Target, a family S51 peptidase from Thermoclostridium stercorarium: MSGLSAGAICWFVFGHSDSDWFINPEQWDYVRAYGLGLIPAAHCPHYNEEGRESFDEMMRNETIPGIALEDRTSLVETDGRYRILNEDRGRKAYLLKVSDNKLIKIELEEGEFVL

Starting antibody Fv, numbered sequentially along each chain: VH: EVKLEESGGGLVQPGGSMKLSCAASGFTVGYYDSDWVRQSPEKGLEWVAEIRSRSRNNAIHYAESVKGRFTVSRDDSKSSVYLQMNSLRAEDTGIYYCSGYDVNYWGQGTLVTVSA VL: QVVLTQSPGIMSASPGEKVTITCSASSSIKDLYWFQQKPGTSPKLWIYSTSLRISGVPARFRGSGSGTSYSLTISRMEAEDAATYYCQQHTSTSSTFGGGTKLEIK

The two are predicted to dock like this:
């Protein structure tokens, strides 16, 4: 697959990447791809794609939040504050947090938030 | 759209059995914890049972009040969670909710009435 | 087993009043969840991790607490806030709910 699925991950602590497909196209799985950590969260691009729910499993043991973006949604950062840009009203973005061993998924609407 | 829909409730005599179903749509049920929670006027909300995600080895736990009488299960191919209830007692009467996607979604509930 | 005790069982508040609902645990717990339920509907997750609101929950709702003592506060009561509120905790093998607090509008 293209590096496009991993292109935005470089800003995050790690991302949910299809890079294993390039090594084992017949038998691959989503993997962690580590980035620079400038955004203190994990990232799942293309969250609407088949198999991306495994990001939720990946997040279960994490203490940092996860930001899952469906296609045509974007994350904008300005001075430590974040907002979602949504090009398609049918597409969504989510904040994932683990609380007391339960995964909490919060739909992010357009508007500012902090991590 | 994520949905959970319970079915299978009704009237049953004490000592009888009943199986509840919870149909899940819009998500992969085996990736998340699922729970049964019941509600009665006398006790309010009461947790009954859980079956955990596949990554947590499908671990199953029960409230003491139902242990040995109730069995929870999940069928991933049918996207469904079940509660087999045996040796039913009057105090098992209530609305039974399926809660899933860990704690994020609840169904509408199905009424179970245990009455002579 | 951790027992959660909610107080009061029933209360009324006028619009604009501050409302405080308490949830006490029989032993120390890590975090508390709050649910809102209106008649004829299923419970909705309202507050998680003791103090964090679910999307769509008005900012007038605030959760707080630690150890064995927890509360849910509505800074200014509104008619739509009339509902029954339940607290919940999780252990590794079980979960329990409080007995509920029915909040009515005056």
């Amino acid at each position: 697959m293209s590096g496009l699925s991993a292109g935005a991950i470089c800003w995050f602590v790690f991302g949910h990447s299809d890079s294993d497909w390039f090594i084992n196209p017949e038998q691959w799985d989503y993997v962690r791809a580590y980035g620079l950590g400038l955004i203190p969260a994990a990232h799942c691009p293309h969250y609407n794609e088949e198999g991306r729910e495994s990001f939720d499993e990946m997040m279960r043991n994490e203490t940092i939040p996860g930001i899952a973006l469906e296609d045509r949604t974007s994350l904008v950062e300005t001075d430590g504050r974040y907002r979602i840009l949504n090009e398609d009203r049918g597409r969504k973005a989510y904040l994932l947090k683990v609380s007391d061993n339960k995964l909490i998924k919060i739909e992010l609407e357009e508007g500012e938030f902090v991590l | 759209e994520v949905k959970l829909e319970e079915s299978g409730g009704g009237l049953v005599q004490p000592g009888g059995s009943m199986k509840l179903s919870c149909a899940a749509s819009g998500f992969t049920v085996g990736y998340y914890d699922s729970d049964w929670v019941r509600q009665s006027p006398e006790k309010g909300l009461e947790w009954v049972a859980e079956i955990r995600s596949r990554s947590r080895n499908n671990a199953i736990h029960y409230a003491e009040s139902v242990k040995g009488r109730f069995t929870v299960s999940r069928d991933d191919s049918k996207s469904s969670v079940y509660l087999q209830m045996n040796s039913l007692r009057a105090e098992d009467t209530g609305i039974y909710y399926c809660s899933g996607y860990d704690v994020n979604y609840w169904g509408q509930g199905t009424l179970v009435t245990v009455s002579a | 087993q951790v027992v959660l005790t909610q107080s009061p069982g029933i209360m009324s508040a006028s619009p604009g009043e501050k409302v405080t609902i308490t949830c006490s645990a029989s032993s120390s717990i890590k975090d508390l969840y709050w649910f809102q339920q209106k008649p004829g509907t299923s419970p909705k997750l309202w507050i998680y991790s003791t103090s964090l609101r679910i999307s769509g929950v008005p900012a007038r709702f605030r959760g707080s607490g630690s150890g064995t003592s927890y509360s849910l506060t509505i800074s200014r009561m509104e008619a739509e806030d009339a509902a029954t509120y339940y607290c919940q905790q999780h252990t590794s093998t079980s979960s329990t709910f409080g007995g509920g607090t029915k909040l009515e509008i005056k």

All structures, and all gains or losses in binding, were computed rather than measured.

Design 1, H:Y31L/H:N104Q, outperformed the starting antibody in silico (H: and L: mark its heavy and light chains; target residues have no prefix). H:L31 lay against the helical residues E53 and E57 as the tyrosine had, and kept the backbone hydrogen bond to R60. The longer H:Q104 still met I104 and bonded to the backbone of K105, but no longer to that of L103. Elsewhere, H:D35 gained a salt bridge to K102, and hydrogen bonds to E53 and E57 gave way to new ones with R60. Neither mutation could be credited alone, and both were carried forward in the template.

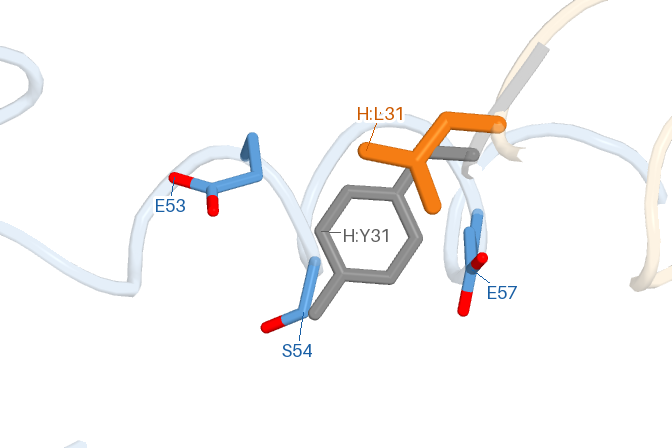
H:Y31L beside E53, S54 and E57, with the old side chain in gray, the new one in orange and target residues in blue. In every panel, a dashed line is a polar contact in that particular model; the description keeps to bonds found in a majority of the models.

Design 2, H:R56W/L:Y33V, was predicted to impair binding. H:R56 had hydrogen-bonded to N61 and the R60 backbone, whereas tryptophan only grazed them. Valine, short and without a hydroxyl, lost the bonds from L:Y33 to S99 and its packing against K102 and I104. Either loss could have accounted for the decline, and the template was kept.

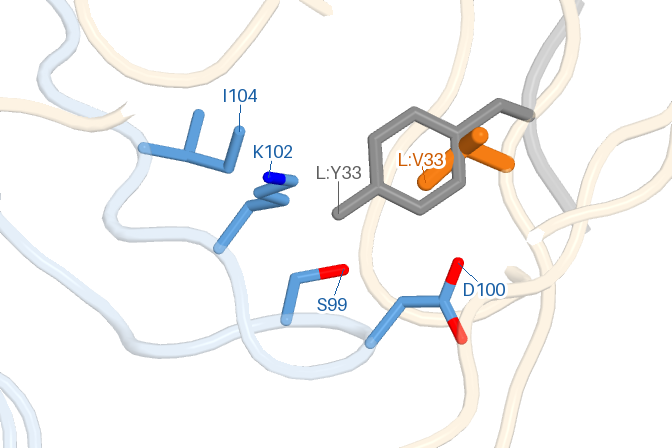
L:Y33V with target residues S99, D100, K102 and I104.

Design 3, L:D31S/L:L52E, scored about level with the template. Serine removed a negative charge near D100 and hydrogen-bonded to that residue instead of S99. L:E52 gave up the leucine's packing against K97 and formed no salt bridge in return. A small gain and a small loss may have cancelled; neither mutation was retained.

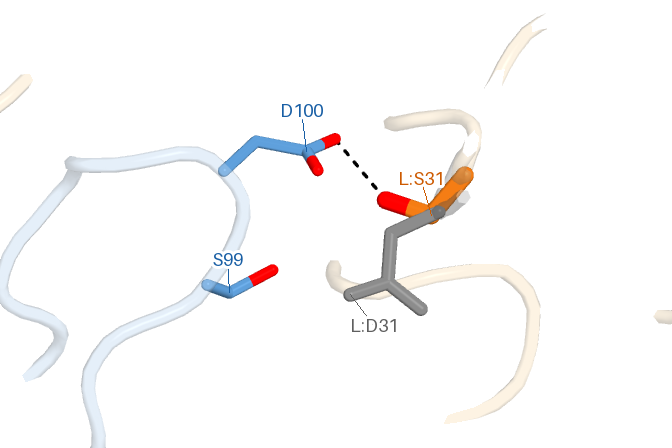
L:D31S next to the target's S99 and D100.

Design 4, L:Y48N/L:S49L, scored far below the template and was dropped. The complex could not be modelled reliably, so the new contacts were unknown. The framework residue L:Y48 had covered I104 and I106, a hydrophobic strand surface probably ill suited to a small, polar asparagine. Leucine might also have crowded K97 and S99, which L:S49 had only brushed.

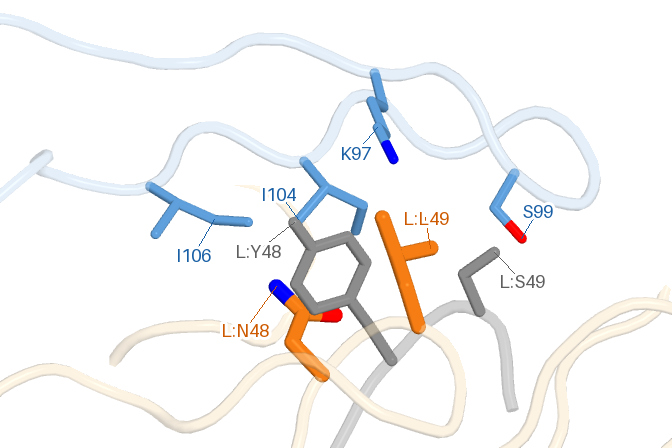
L:Y48N/L:S49L with target residues K97, S99, I104 and I106.

Design 5, H:L31Y/H:R56T/L:I54M/L:H90F, was predicted to improve binding. The restored H:Y31 spread across S54 as well as E53 and E57, while H:T28 and H:Y32 gained hydrogen bonds to E53. The flexible L:M54 settled onto I104 and I106, which isoleucine had hardly reached. H:T56 stayed against R60 without the arginine's hydrogen bonds, and L:F90 met D100 and K102 as histidine had. Fuller coverage of helix and strand was a plausible cause, though no mutation was isolated. This design became the template.

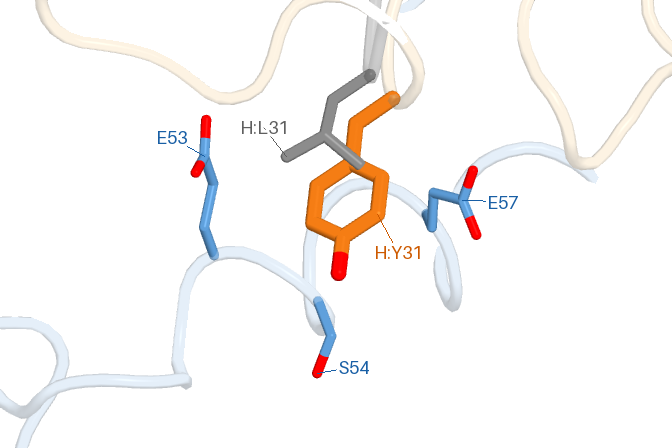
H:L31Y alongside E53, S54 and E57 of the target.

Design 6, H:Y32F/L:S55I, was predicted to be very harmful and yielded no dependable binding geometry. Each mutation removed a hydroxyl: H:Y32 had hydrogen-bonded to E53 and D56, and L:S55 to the E107 backbone. Nonpolar side chains cannot make those bonds, which suggested that at least one of these polar positions mattered. The template stood.

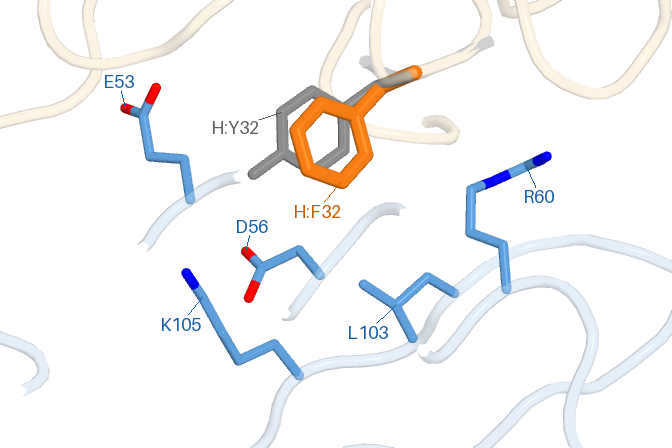
H:Y32F among target residues E53, D56, R60, L103 and K105.

Design 7, L:F90H/L:S92E, was predicted to be harmless but brought no gain, and was not adopted. Histidine took over the phenylalanine's contacts with D100 and K102, while L:E92 merely skimmed N101 from a position previously out of steady contact. Either ring therefore seemed acceptable at L:90, hinting that L:H90F had not driven the improvement in design 5.

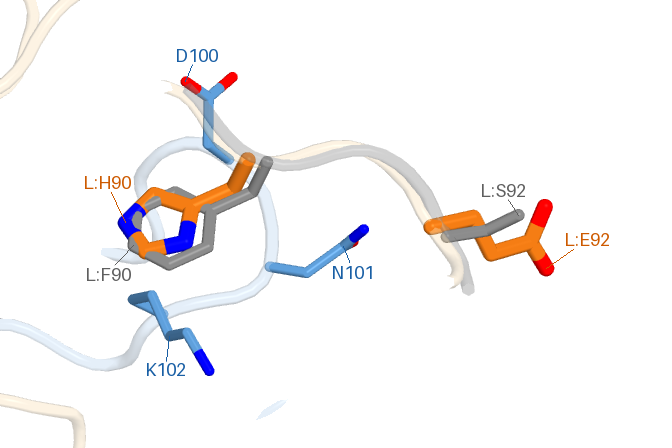
L:F90H/L:S92E near the target's D100, N101 and K102.

Design 8, H:D102N/L:S55A, underperformed by a wide margin in silico and was discarded. Asparagine, similar in shape to aspartate but neutral, kept the bond to the L103 backbone and lost the salt bridge to R60. H:Y31 also lost its backbone bond to R60, and L:A55 could not hydrogen-bond to E107. The missing charge was a likely cause, but this design and design 6 had both removed L:S55, so the serine could have mattered as much.

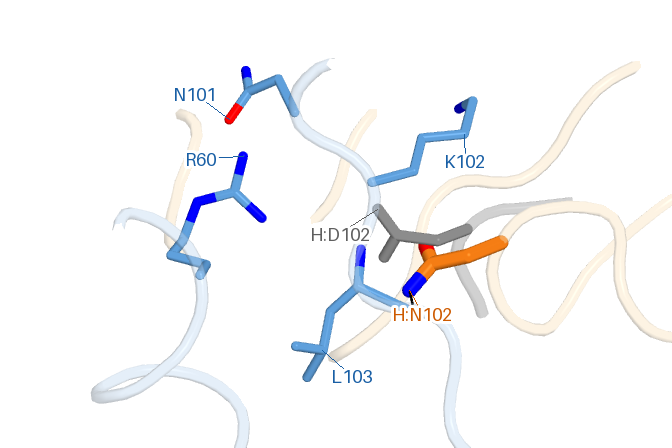
H:D102N with target residues R60, N101, K102 and L103.

Design 9, H:F27P/H:G30T/H:Q104N/L:Y33T, scored below the template, which was retained. H:N104 reproduced the glutamine's contacts with L103, I104 and K105, so the cause probably lay elsewhere. L:T33 lost hold of S99 and D100, much as valine had in design 2. H:P27 pressed against E53 and H:R54 gained a salt bridge to E57, but H:T30 made no lasting contact, and the bonds from H:T28 to E53 and from H:Y31 to R60 disappeared.

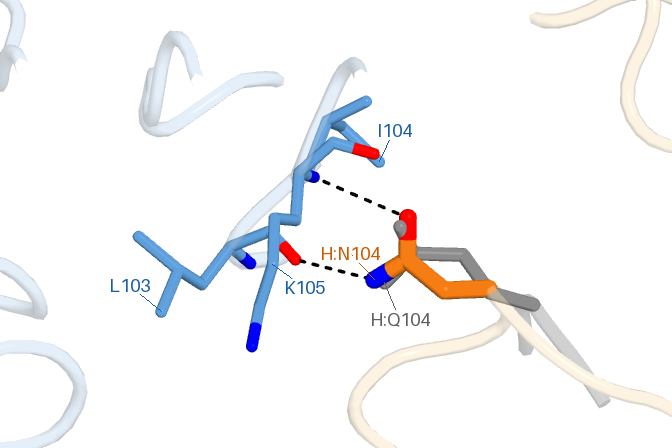
H:Q104N beside L103, I104 and K105 of the target.

Design 10, H:D33N/L:L32V, was predicted to be helpful and became the template. H:N33 exchanged salt bridges with R60 and K102 for a hydrogen bond to the N101 backbone, while L:32 had no steady contact before or after. Nearby, H:R52 no longer sat close to the like-charged R60, H:V103 packed against K102 and L:Y33 bonded to D100, although H:R52 and H:D102 lost bonds to the target backbone. This rearrangement may have outweighed the lost salt bridges, but the contacts gave no clear explanation.

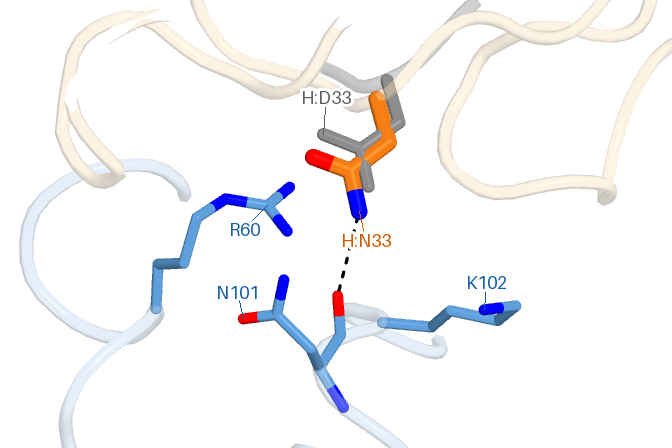
H:D33N with the target's R60, N101 and K102.

Design 11, H:N33D/H:T56Q/H:Y101P/L:F90H, was predicted to impair binding and was set aside. H:D33 recovered its salt bridges, H:D35 and H:E50 paired with K102, and H:Q56 added a hydrogen bond to N61. Against this, proline abolished the packing and hydrogen bond between H:Y101 and K105, and L:H90 touched K102 but not D100. Losing the tyrosine, or constraining its loop with proline, may have added to any cost of reversing H:D33N.

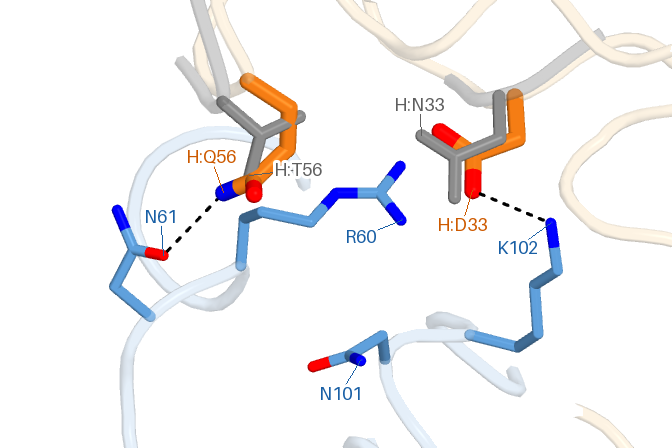
H:N33D/H:T56Q with target residues R60, N61, N101 and K102.

Design 12, H:T28A/H:Y31F/H:Y32L/H:N33F, scored far below the template and could not be placed on the target with confidence. The mutations stripped CDR-H1 of side-chain groups that had hydrogen-bonded to E53, D56 and the N101 backbone. A hydrophobic loop was presumably a poor partner for the acidic helix, since carboxylates are costly to bury without donors. None of the mutations was kept.

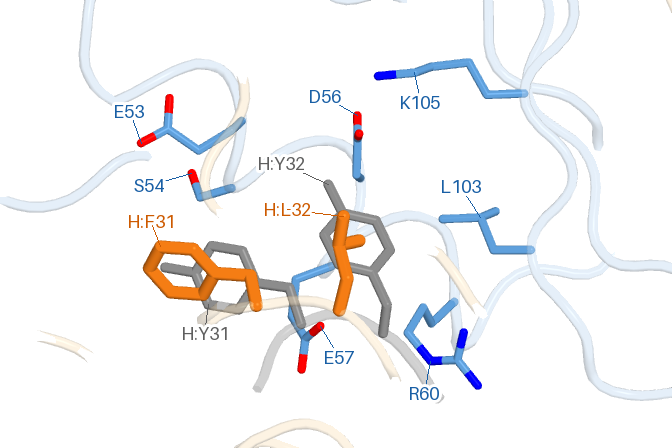
H:Y31F/H:Y32L with target residues including E53, S54, D56, E57 and R60.

Design 13, H:F27L/L:Y33R, was predicted to impair binding severely, leaving the template unchanged. No trustworthy complex emerged. H:F27 had been marginal at E53, though it may have supported the shape of its loop. L:Y33 had bonded to S99 and D100 and rested against K102, where arginine would bring like charges together. As with valine and threonine, replacing this tyrosine accompanied a decline.

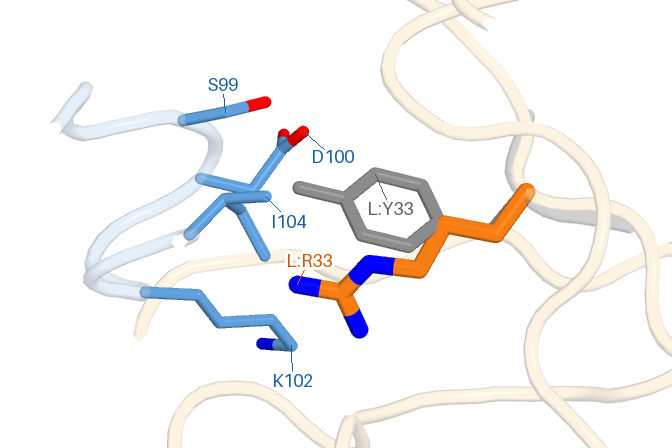
L:Y33R laid onto the template's pose, with target residues S99, D100, K102 and I104.

Design 14, H:Y101H/H:D102Y, greatly underperformed in silico and was rejected. Its binding mode was too uncertain to interpret. In the template, H:Y101 held K105, while H:D102 paired with R60 and fitted against K102 and L103. A bulky, neutral tyrosine could not preserve that salt bridge, echoing design 8, and the shorter histidine may have fallen short of K105.

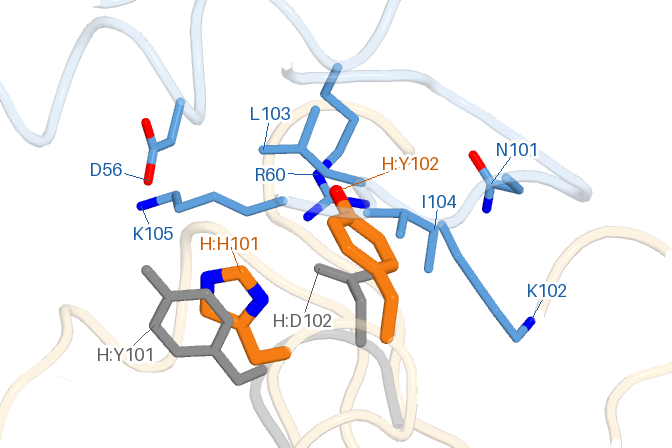
H:Y101H/H:D102Y superimposed on the template's pose, with the target's D56, R60 and N101 through K105.

Design 15, H:N33D/L:F90T, was predicted to be harmful and was not carried forward. Salt bridges to R60 and K102 returned, but H:R52 again lay near R60, H:V103 left K102 and L:Y33 lost a bond to S99. The small L:T90 scarcely reached D100 and K102, which the ring had covered. Either mutation could have been responsible; as in design 11, extra salt bridges did not ensure a better prediction.

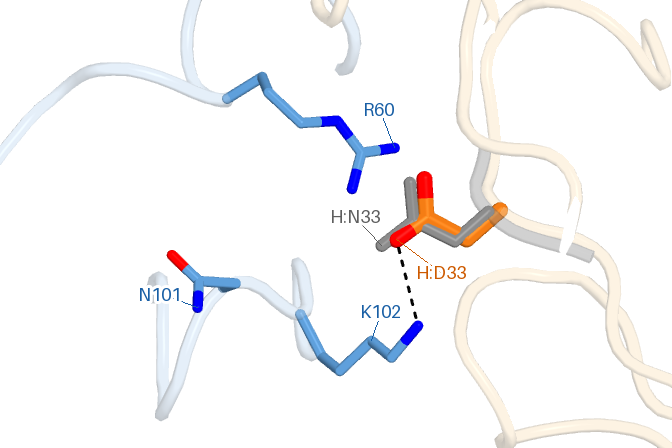
H:N33D next to target residues R60, N101 and K102.

The best overall was design 10, which scored far above the starting antibody in silico, with moderate confidence in its modelled interface. It differed from the start by H:D33N/H:R56T/H:N104Q/L:L32V/L:I54M/L:H90F.

Final sequences: VH: EVKLEESGGGLVQPGGSMKLSCAASGFTVGYYNSDWVRQSPEKGLEWVAEIRSRSTNNAIHYAESVKGRFTVSRDDSKSSVYLQMNSLRAEDTGIYYCSGYDVQYWGQGTLVTVSA VL: QVVLTQSPGIMSASPGEKVTITCSASSSIKDVYWFQQKPGTSPKLWIYSTSLRMSGVPARFRGSGSGTSYSLTISRMEAEDAATYYCQQFTSTSSTFGGGTKLEIK

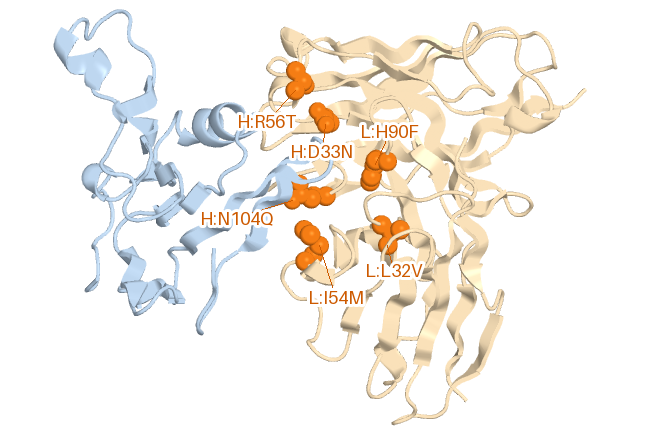
The whole final complex, with the target in pale blue, the binder in pale orange and side chains that differ from the start as orange spheres.

Because mutations always came in groups, the preferences at single positions remained inferences. Along the target's helix, the predictions favored hydroxyl-bearing H:T28 and H:Y32 facing the acidic E53 and D56 patch, a broad side chain such as tyrosine at H:31, and a compact acid at H:102 opposite R60. Around S99 to K102, they favored tyrosine at L:33, a ring at L:90 and neutral asparagine over aspartate at H:33. On the following strand, they favored hydrophobic cover of I104 and I106 by L:Y48 and L:M54, tyrosine at H:101 against K105, and hydrogen bonds to the target backbone from an amide at H:104 and serine at L:55.

The predictions argued against making CDR-H1 or L:55 nonpolar, removing the charge at H:102, or replacing the tyrosines at H:32, H:101, L:33 and L:48. Overall, they favored close packing and well-placed hydrogen bonds over the accumulation of salt bridges around K102.